# What one face of Cbei_1107 asks of a nanobody: a walk through the mutants

The target was UPF0473 protein Cbei_1107 from Clostridium, possibly a single domain of it: MDKEAKYVYIPDQEGNDVKFEVIIYFEIEKLKGQYIIATPAFEETDEAYAFKIFKDEDGSDIFIALEDDDEEFEMVLETYETLMNEDGLIEE

The binder was a nanobody, and its starting sequence was: DVQLVESGGGVVQPGGSLRLSCVASGYPVSDYVTGWYRQAPGKEREKVAHIRVLGRTFYADSAKGRFTISRDESKNTVYLQMNSLRPEDTAAYYCRAKRVLRREPYWGQGTLVTVSS

A model of the two together, with the target as the first chain:
Amino acid sequence: MDKEAKYVYIPDQEGNDVKFEVIIYFEIEKLKGQYIIATPAFEETDEAYAFKIFKDEDGSDIFIALEDDDEEFEMVLETYETLMNEDGLIEE
Amino acid sequence: DVQLVESGGGVVQPGGSLRLSCVASGYPVSDYVTGWYRQAPGKEREKVAHIRVLGRTFYADSAKGRFTISRDESKNTVYLQMNSLRPEDTAAYYCRAKRVLRREPYWGQGTLVTVSS
Repeated sequence: MDKEAKYVYIPDQEGNDVKFEVIIYFEIEKLKGQYIIATPAFEETDEAYAFKIFKDEDGSDIFIALEDDDEEFEMVLETYETLMNEDGLIEE
Repeated sequence: DVQLVESGGGVVQPGGSLRLSCVASGYPVSDYVTGWYRQAPGKEREKVAHIRVLGRTFYADSAKGRFTISRDESKNTVYLQMNSLRPEDTAAYYCRAKRVLRREPYWGQGTLVTVSS
């Protein structure tokens, strides 16, 4: 696994790129979807966000935030927590 | 399920040092955003420092240069090293942990730090 920090830039409402630190990337085959969980790199926040990845016409990535009341968000959250629990197999 | 147990508080003179520990049980500390908060009598609780899942650290202005937050995953523990303590650092110090994408934090019961001559 690559040990370097990975970042993406996601435009805000005004078109300004905001730098995000990527916590994890994964795919959910059942949904045919690709996702990241990321947090603003330089803001003092304990919040993280889930984004779905789409491809633009020129092949570049588009990141669309998932709303926390969305069923897709719940599936992404459950997938993330399952992946983290596999790393902590010693827990009850 | 998740428990946070703080320790390391006490009484010290100005200029002294203390190391606070927050031992977590239930899940690995690397799955949490963990922070130290404090509340002095008559004041609102304030963040002192936090460490994100990937290890990036953040400090309140009042803590920068004097306090260091760190994490030891093998002991499931988050520390706050406090150096050059001042009387205004006197407060109850609380450990707070929150899972990524979850809204509900867990809190410890706190440990008291008193800095006085």

Residues were numbered sequentially along each chain as shown, not by an antibody scheme. Structures and outcomes alike were computed, never measured: each effect I report rests on how a structure prediction model scored the interface.

The target's site had three parts. Strand residues Glu21, Ile23, Ile37 and Tyr49 joined helix residues Phe73, Leu77 and Tyr80 in a largely greasy surface. Beside it ran a loop, Phe42 to Ala48, rich in acid. Glu81 and Met84 lay further along the helix. In the starting model, the binder's Leu101, in CDR3, sat on the greasy surface, while its Arg96 and Arg102 paired with the target's Asp46 and Glu81. CDR2 lay across the strands and the acidic loop, and CDR1 reached toward Met84 and Gly88.

Each mutant was compared with the incumbent, the best design up to that point.

## Mutant 1: Pro28Thr and Arg99Lys

The first mutant carried two substitutions. Pro28, in CDR1, had rested against the target's Gly88, and Arg99, in CDR3, against its Glu81. The Pro28Thr, Arg99Lys variant showed reduced predicted binding to the target, so the incumbent stayed. The model gave no pose reliable enough to read new contacts. Lysine kept the positive charge, so charge alone did not explain the loss, and the two substitutions could not be separated.

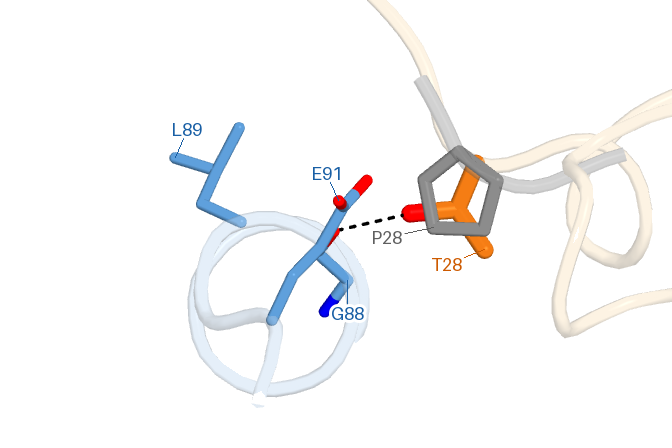
Pro28Thr, with the old side chain in gray, the new one in orange and the target's Gly88, Leu89 and Glu91 in blue. Throughout, dashed lines are the polar contacts of just the one model drawn; the discussion ignores those that don't recur across predictions.

## Mutant 2: Arg102Leu

Arg102, in CDR3, had lain along the target's Leu77 and formed a salt bridge with Glu81. The Arg102Leu variant was predicted to bind the target about as strongly as the incumbent, which was kept. Leu102 now leaned on Tyr80 and Glu81. The binder's Tyr27 gained a hydrogen bond to Asn85, while Leu54 lost Ile23 and Val100 lost Tyr80. Leucine cannot pair with an acid, but its greasy contact with Tyr80 may have offset that loss.

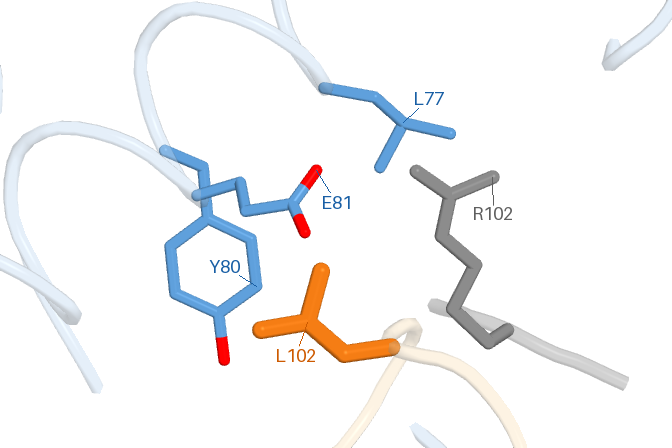
Arg102Leu, beside the target's Leu77, Tyr80 and Glu81.

## Mutant 3: Pro28Ile and Leu54Met

Here Pro28, next to the target's Gly88, changed together with Leu54, a CDR2 residue that had covered Glu21 and Ile23. Upon Pro28Ile and Leu54Met, the complex was predicted to form far less readily, and the incumbent stood. No dependable pose came back. Both new side chains were still hydrophobic, so simple polarity did not explain so large a fall, nor could it be assigned to either one.

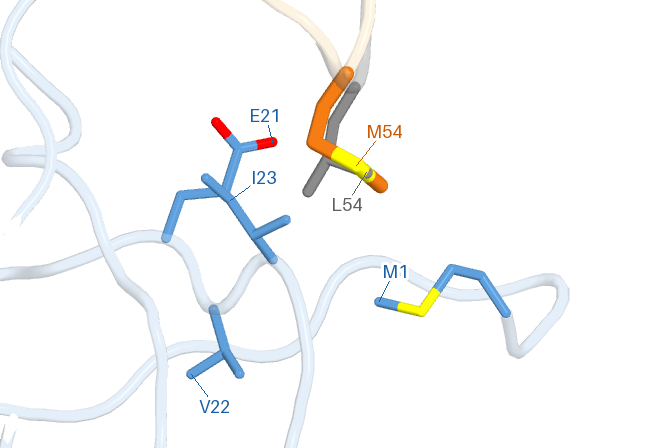
Leu54Met, with the target's Met1, Glu21, Val22 and Ile23.

## Mutant 4: Tyr27Asn and Val33Leu

Both substitutions fell in CDR1. Tyr27 had only grazed the target's Asn85, while Val33 had sat against Asp46. With Tyr27Asn and Val33Leu on the binder, computed affinity decreased relative to the incumbent, which remained in place. The contacts could not be read with confidence. Leucine is larger than valine and may have crowded the spot by Asp46, but the loss of Tyr27 could equally have mattered.

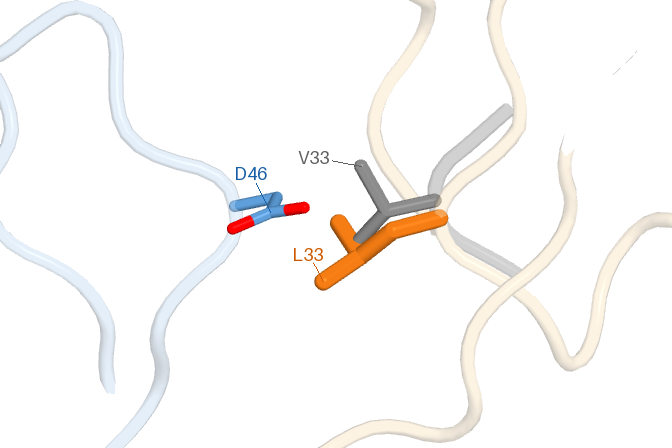
Val33Leu, next to the target's Asp46.

## Mutant 5: Leu54Glu and Arg102His

This mutant changed Leu54, over the target's Glu21 and Ile23, and Arg102, the partner of Glu81. Predicted binding of this binder, given Leu54Glu and Arg102His, dropped sharply, and the incumbent was retained. Again there was no trustworthy pose. A negative charge placed near Glu21 would probably be repelled, though the histidine may have contributed too.

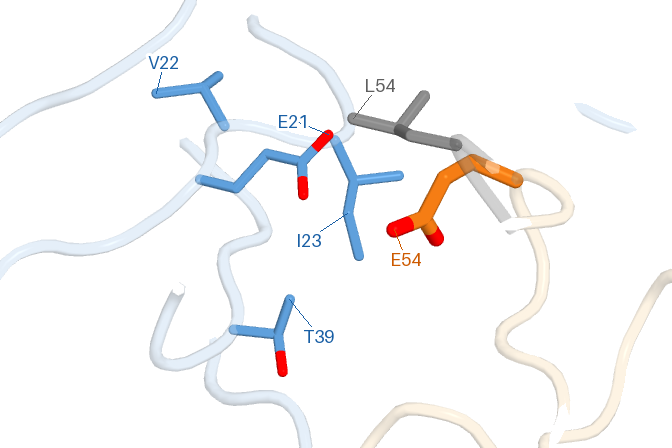
Leu54Glu, with the target's Glu21, Val22, Ile23 and Thr39.

## Mutant 6: Gly26Asn

Gly26, at the start of CDR1, had no lasting contact with the target. The Gly26Asn variant showed essentially unchanged predicted binding, and the incumbent was kept. Asn26 made no lasting contact either, which fits a position at the margin of the interface.

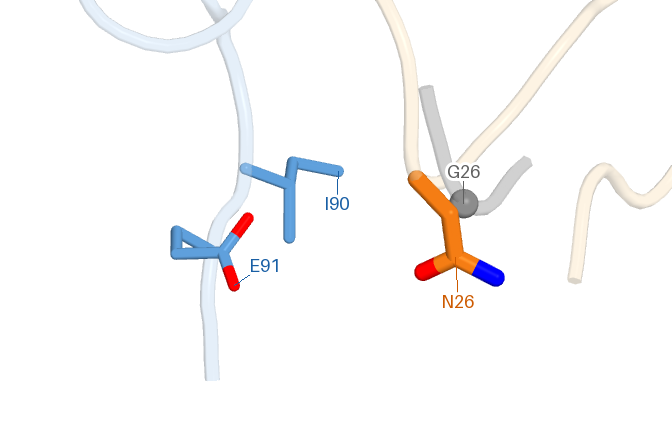
Gly26Asn, near the target's Ile90 and Glu91.

## Mutant 7: Asp31Glu

Asp31, in CDR1, had rested on the target's Met84. The Asp31Glu variant was predicted to bind about as strongly as the incumbent, which again stayed. Glu31 still touched Met84. Elsewhere, Pro28 picked up Ile90 and Lys98 let go of Asp46. The substitution kept the charge and added only a little length, which probably explains the small effect.

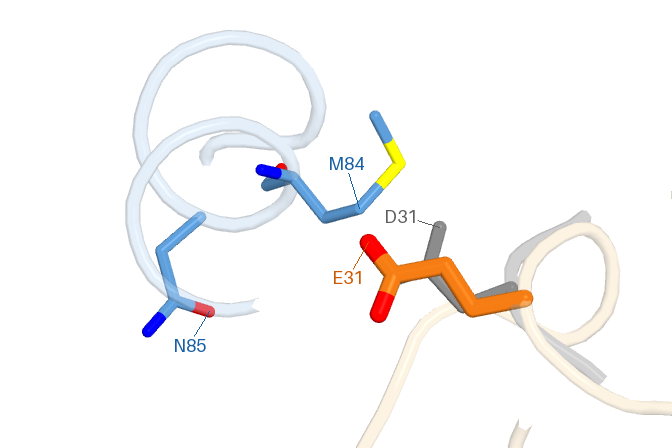
Asp31Glu, beside the target's Met84 and Asn85.

## Mutant 8: Tyr32Phe and Arg56Ser

Tyr32, in CDR1, had made no steady contact. Arg56, in CDR2, had hydrogen-bonded to the target's Tyr7 and formed a salt bridge with Glu21. Upon Tyr32Phe and Arg56Ser, the complex was predicted to form more readily, and this mutant became the incumbent. Phe32 still touched nothing steadily, and Ser56 only brushed Glu21. Nearby, His50 gained a hydrogen bond to the backbone of Glu43, and Phe58 now covered that residue too. Those gains may have outweighed the lost salt bridge, but the pair was never split.

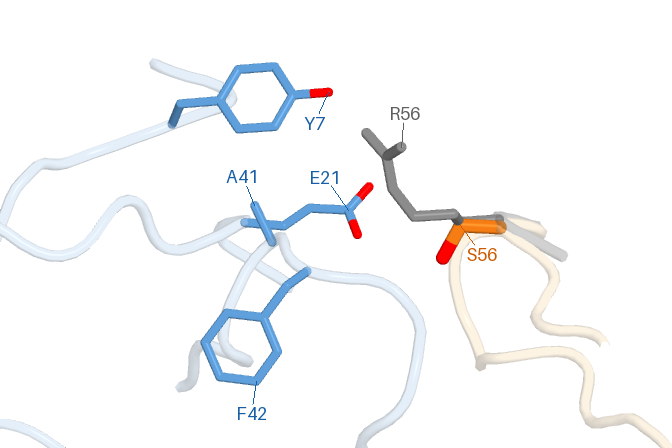
Arg56Ser, with the target's Tyr7, Glu21, Ala41 and Phe42.

## Mutant 9: Arg99Ile

In the new incumbent, Arg99 formed a salt bridge with the target's Glu81. With Arg99Ile on the binder, computed affinity decreased relative to the incumbent, so the substitution was not carried forward. Ile99 hardly reached Glu81. Arg52 also lost a salt bridge with Glu21, Leu101 lost Ala48, and Arg102 lost Leu77. The likeliest reason was that isoleucine has no charge to offer an acid.

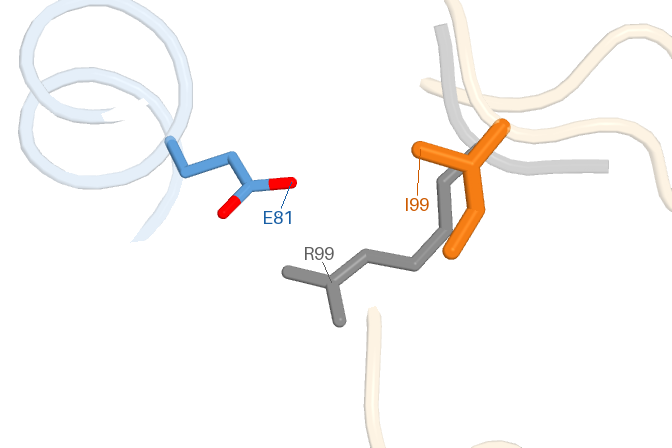
Arg99Ile, facing the target's Glu81.

## Mutant 10: Val100Leu and Leu101Phe

These were CDR3 neighbors. Val100 had lain on the target's Tyr80, and Leu101 on Ile37, Ala48, Tyr49, Ala50, Phe73 and Leu77. Predicted binding, given Val100Leu and Leu101Phe, dropped, and the incumbent held. Leu100 added Ala48; Phe101 added Tyr80 but lost Ala50. Arg102 came away from Leu77, and Arg103 lost its salt bridge with Asp68. The bulkier pair may have displaced those arginines, though which substitution mattered more was unknown.

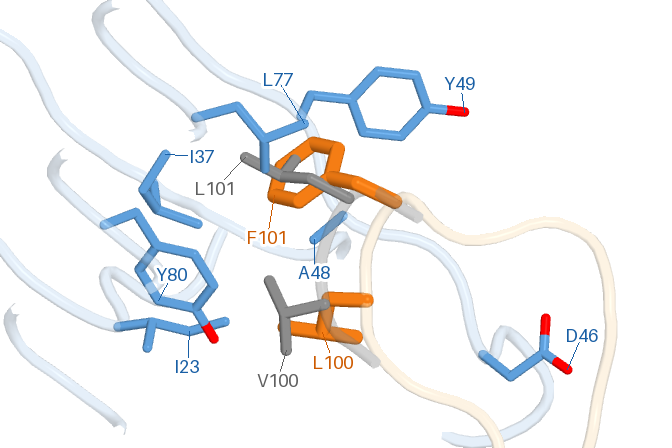
Val100Leu and Leu101Phe, among the target's Ile23, Ile37, Asp46, Ala48, Tyr49, Leu77 and Tyr80.

## Mutant 11: Val100Pro

Val100, still on the target's Tyr80, was next replaced alone. The Val100Pro variant showed roughly unchanged predicted binding to the target, and the incumbent stayed. Pro100 no longer covered Tyr80, but its backbone hydrogen-bonded to the backbone of Ala48. In CDR2, His50 lost its bond to the backbone of Glu43, and Phe58 lost its packing there. Gains and losses seem to have roughly cancelled.

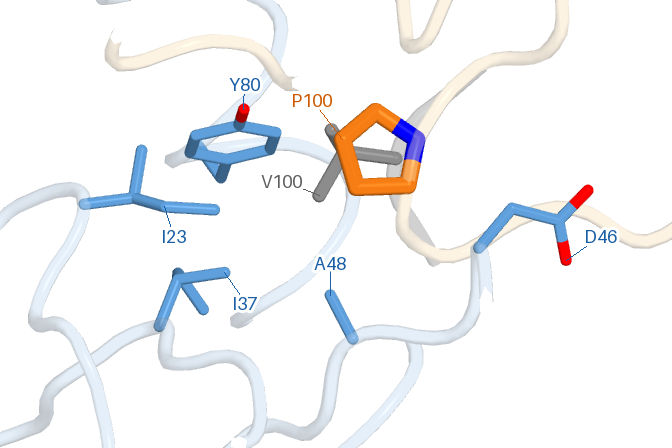
Val100Pro, with the target's Ile23, Ile37, Asp46, Ala48 and Tyr80.

## Mutant 12: Phe58Tyr

Phe58, in CDR2, had covered the target's Glu43 and Glu44. The Phe58Tyr variant was predicted to bind more strongly than the incumbent, and it took that place. Tyr58 covered the same two glutamates, while Lys98 gained a hydrogen bond to the backbone of Asp46. Tyrosine's hydroxyl probably suited this polar, acidic edge better than a bare phenyl ring, although the model showed no hydrogen bond from it.

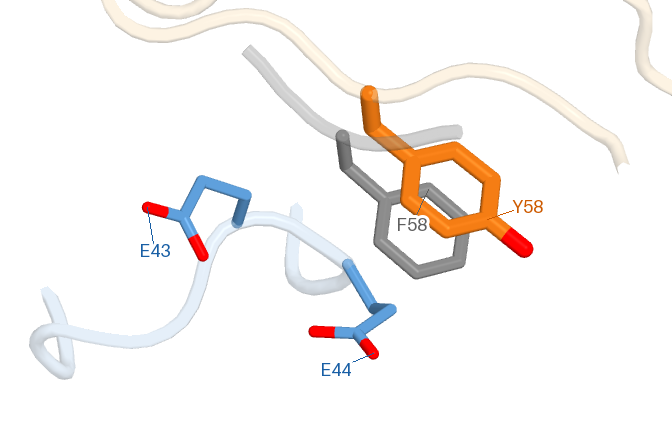
Phe58Tyr, against the target's Glu43 and Glu44.

## Mutant 13: Arg52Gln

Arg52, in CDR2, had been busy: it hydrogen-bonded to the target's Thr39 and to the backbones of Pro40, Phe42 and Thr45, and lay against Glu43. Upon Arg52Gln, the complex was predicted to form more readily, and the substitution was carried forward. Gln52 kept Thr39 and hydrogen-bonded to the backbone of Asp46. The binder's Lys47, a framework residue, now formed a salt bridge with Asp46 and a hydrogen bond to the backbone of Glu44. The shorter, neutral side chain may have left room for that lysine.

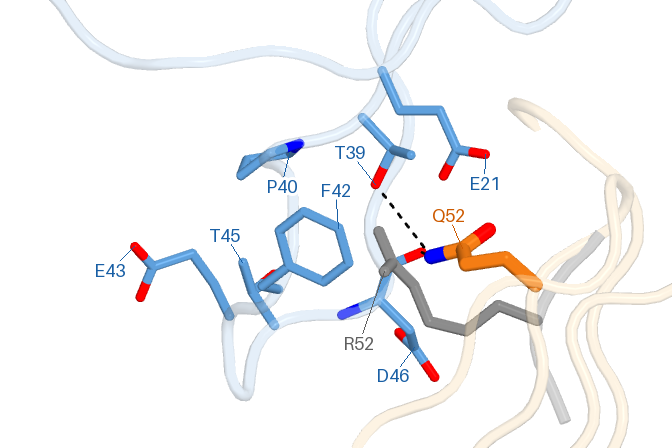
Arg52Gln, with the target's Glu21, Thr39, Pro40, Phe42, Glu43, Thr45 and Asp46.

## Mutant 14: Asp31Tyr and Phe32Tyr

Asp31 had rested on the target's Met84. Phe32 had no steady contact, and changing it to tyrosine restored the starting residue. With Asp31Tyr and Phe32Tyr on the binder, computed affinity matched that of the incumbent, which was kept. Tyr31 held on to Met84 and added a hydrogen bond to its backbone, while Tyr32 remained uninvolved. Val100 also gained Ile23. The contacts did not show why these additions brought no benefit.

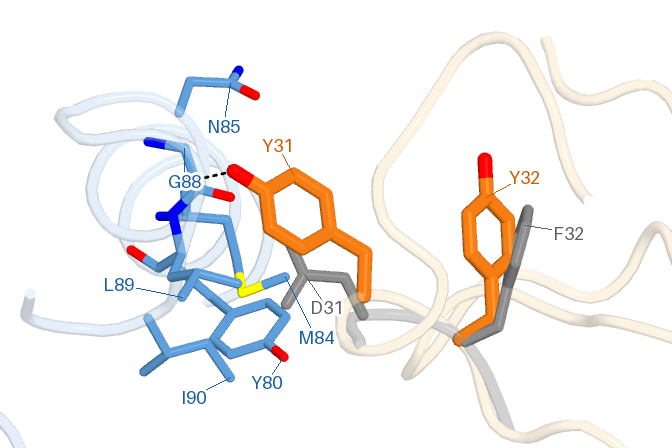
Asp31Tyr and Phe32Tyr, near the target's Tyr80, Met84, Asn85, Gly88, Leu89 and Ile90.

## Mutant 15: Gly26Leu and Val100Pro

Gly26 had no steady contact, and Val100 lay on the target's Tyr80. Predicted binding, given Gly26Leu and Val100Pro, rose, and this mutant became the incumbent. Leu26 touched nothing steadily; Pro100 covered both Ile23 and Tyr80. Arg99 lost its salt bridge with Glu81. The wider greasy contact of Pro100 may have helped, but proline alone had been neutral in an earlier incumbent, so the credit remained shared.

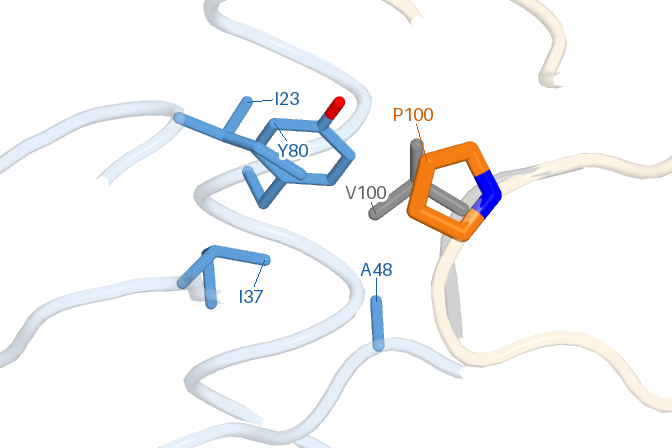
Val100Pro, with the target's Ile23, Ile37, Ala48 and Tyr80.

## Mutant 16: Arg102Asn

Arg102 lay along the target's Leu77 and formed a salt bridge with Glu81. The Arg102Asn variant showed strongly reduced predicted binding, and the incumbent stayed. Asn102 kept no steady contact, and Gln52 lost its bond to the backbone of Asp46. Asparagine offers neither arginine's charge nor the greasy surface that leucine had supplied here, which probably explains the scale of the loss.

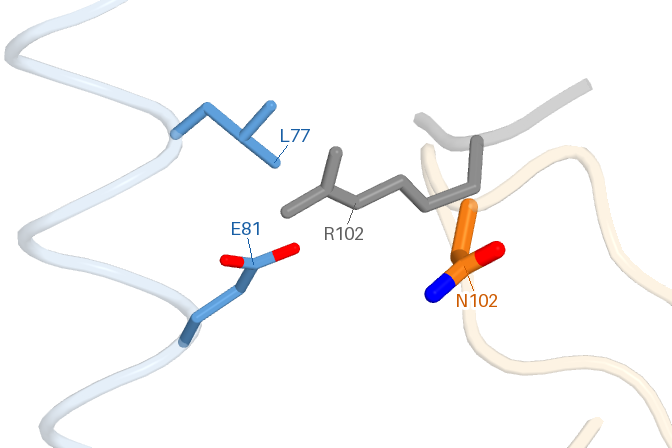
Arg102Asn, beside the target's Leu77 and Glu81.

## Mutant 17: Arg103Lys

Arg103, in CDR3, formed a salt bridge with the target's Asp68. The Arg103Lys variant was predicted to bind about as strongly as the incumbent, which was retained. Lys103 kept the salt bridge, which fits one positive charge replacing another.

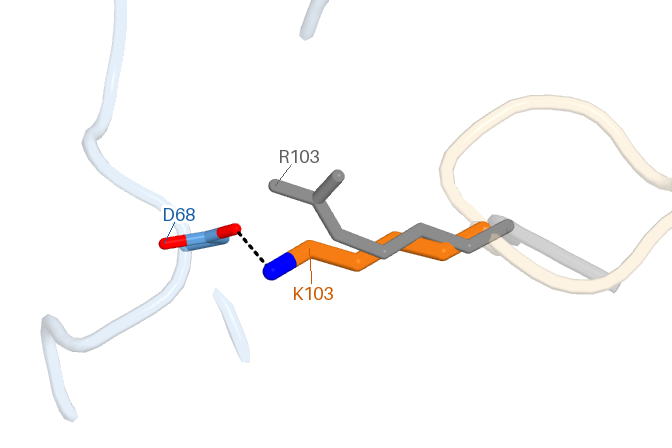
Arg103Lys, facing the target's Asp68.

## Mutant 18: Tyr58Phe

This substitution took position 58 back to its starting residue. Tyr58 had covered the target's Glu43 and Glu44. Upon Tyr58Phe, the complex was predicted to form less readily, and the incumbent held. Phe58 touched both glutamates and Phe42 as well, yet Lys47 exchanged its salt bridge with Asp46 for one with Glu44, and His50 left Asp46. Losing the hydroxyl at an acidic edge was again the likely cause.

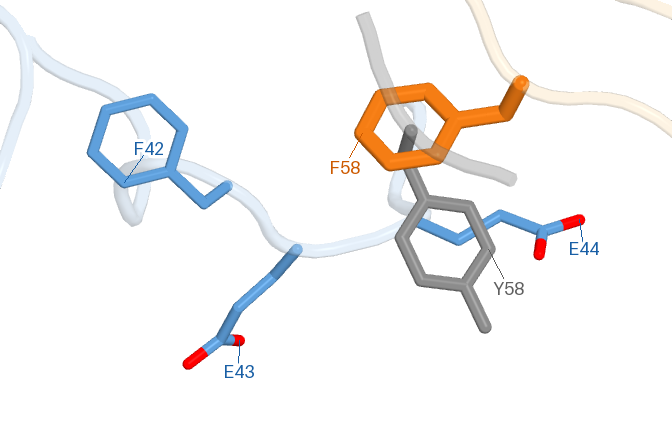
Tyr58Phe, with the target's Phe42, Glu43 and Glu44.

## Mutant 19: Tyr27Ser and Val53Thr

Tyr27 had no steady contact in this incumbent, and Val53, in CDR2, only skimmed the target's Ile23 and Met84. With Tyr27Ser and Val53Thr on the binder, computed affinity decreased relative to the incumbent, which was kept. Thr53 skimmed Ile23 alone, and Gln52 lost its bond to the backbone of Asp46. Threonine's added polarity may have suited the greasy Ile23 poorly, but the pair was not separated.

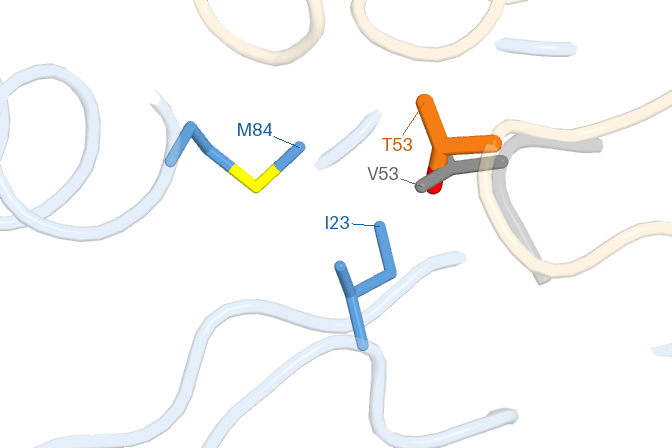
Val53Thr, near the target's Ile23 and Met84.

## The design that stood at the end

The incumbent from mutant 15 was the overall best, with predicted binding far better than the start. It carried Gly26Leu, Tyr32Phe, Arg52Gln, Arg56Ser, Phe58Tyr and Val100Pro: DVQLVESGGGVVQPGGSLRLSCVASLYPVSDFVTGWYRQAPGKEREKVAHIQVLGSTYYADSAKGRFTISRDESKNTVYLQMNSLRPEDTAAYYCRAKRPLRREPYWGQGTLVTVSS

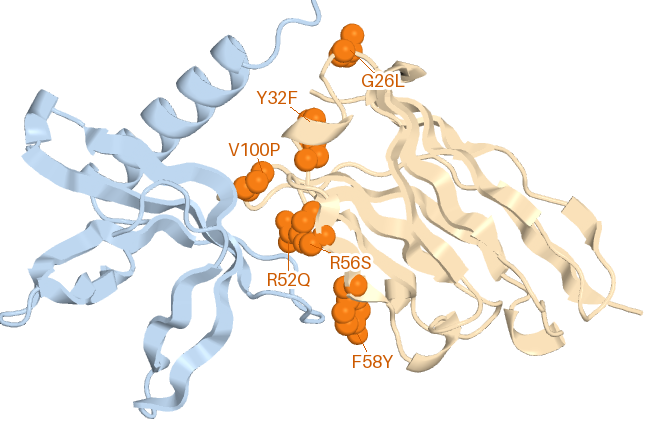
The whole final complex, with the target in pale blue, the binder in pale orange and the side chains that differ from the start as orange spheres.

## What this target wants from a binder

The predictions favored a greasy center with positive charge around it. At the center, Leu101 filled the surface formed by Ile37, Ala48, Tyr49, Ala50, Phe73 and Leu77. Phenylalanine there lost ground, though only alongside Val100Leu. Position 100 accepted proline, which was neutral alone and part of a gain with Gly26Leu.

Around that center, acids called for basic partners. Position 102 favored arginine, which met both Leu77 and Glu81; leucine roughly held level, while asparagine was far worse. Position 103 accepted arginine or lysine opposite Asp68. Arg96, Lys98 and Lys47 faced Asp46 and Glu47 in the final model, but were never varied. At position 99, isoleucine was worse, yet the final design did without the salt bridge to Glu81, so that contact was not indispensable.

More charge was not always better. In CDR2, neutral glutamine surpassed arginine at position 52, and serine replaced arginine at position 56 in a favorable pair. Tyrosine was preferred to phenylalanine at position 58, in both directions of the test. Leu54 was best left alone: methionine and glutamate each appeared in far worse pairs, though neither was tested singly.

CDR1 was more mixed. Position 31 tolerated glutamate, and tyrosine in a pair; position 26 tolerated asparagine. Changes at Tyr27, Pro28 and Val33 appeared only in losing pairs, so caution there is reasonable but unproven. Above all, the predictions advised against stripping Arg102 of both charge and greasy reach. They also leaned, less certainly, against adding negative charge near Glu21 and crowding the center with bulk. Whether any of these designs truly binds remains unknown.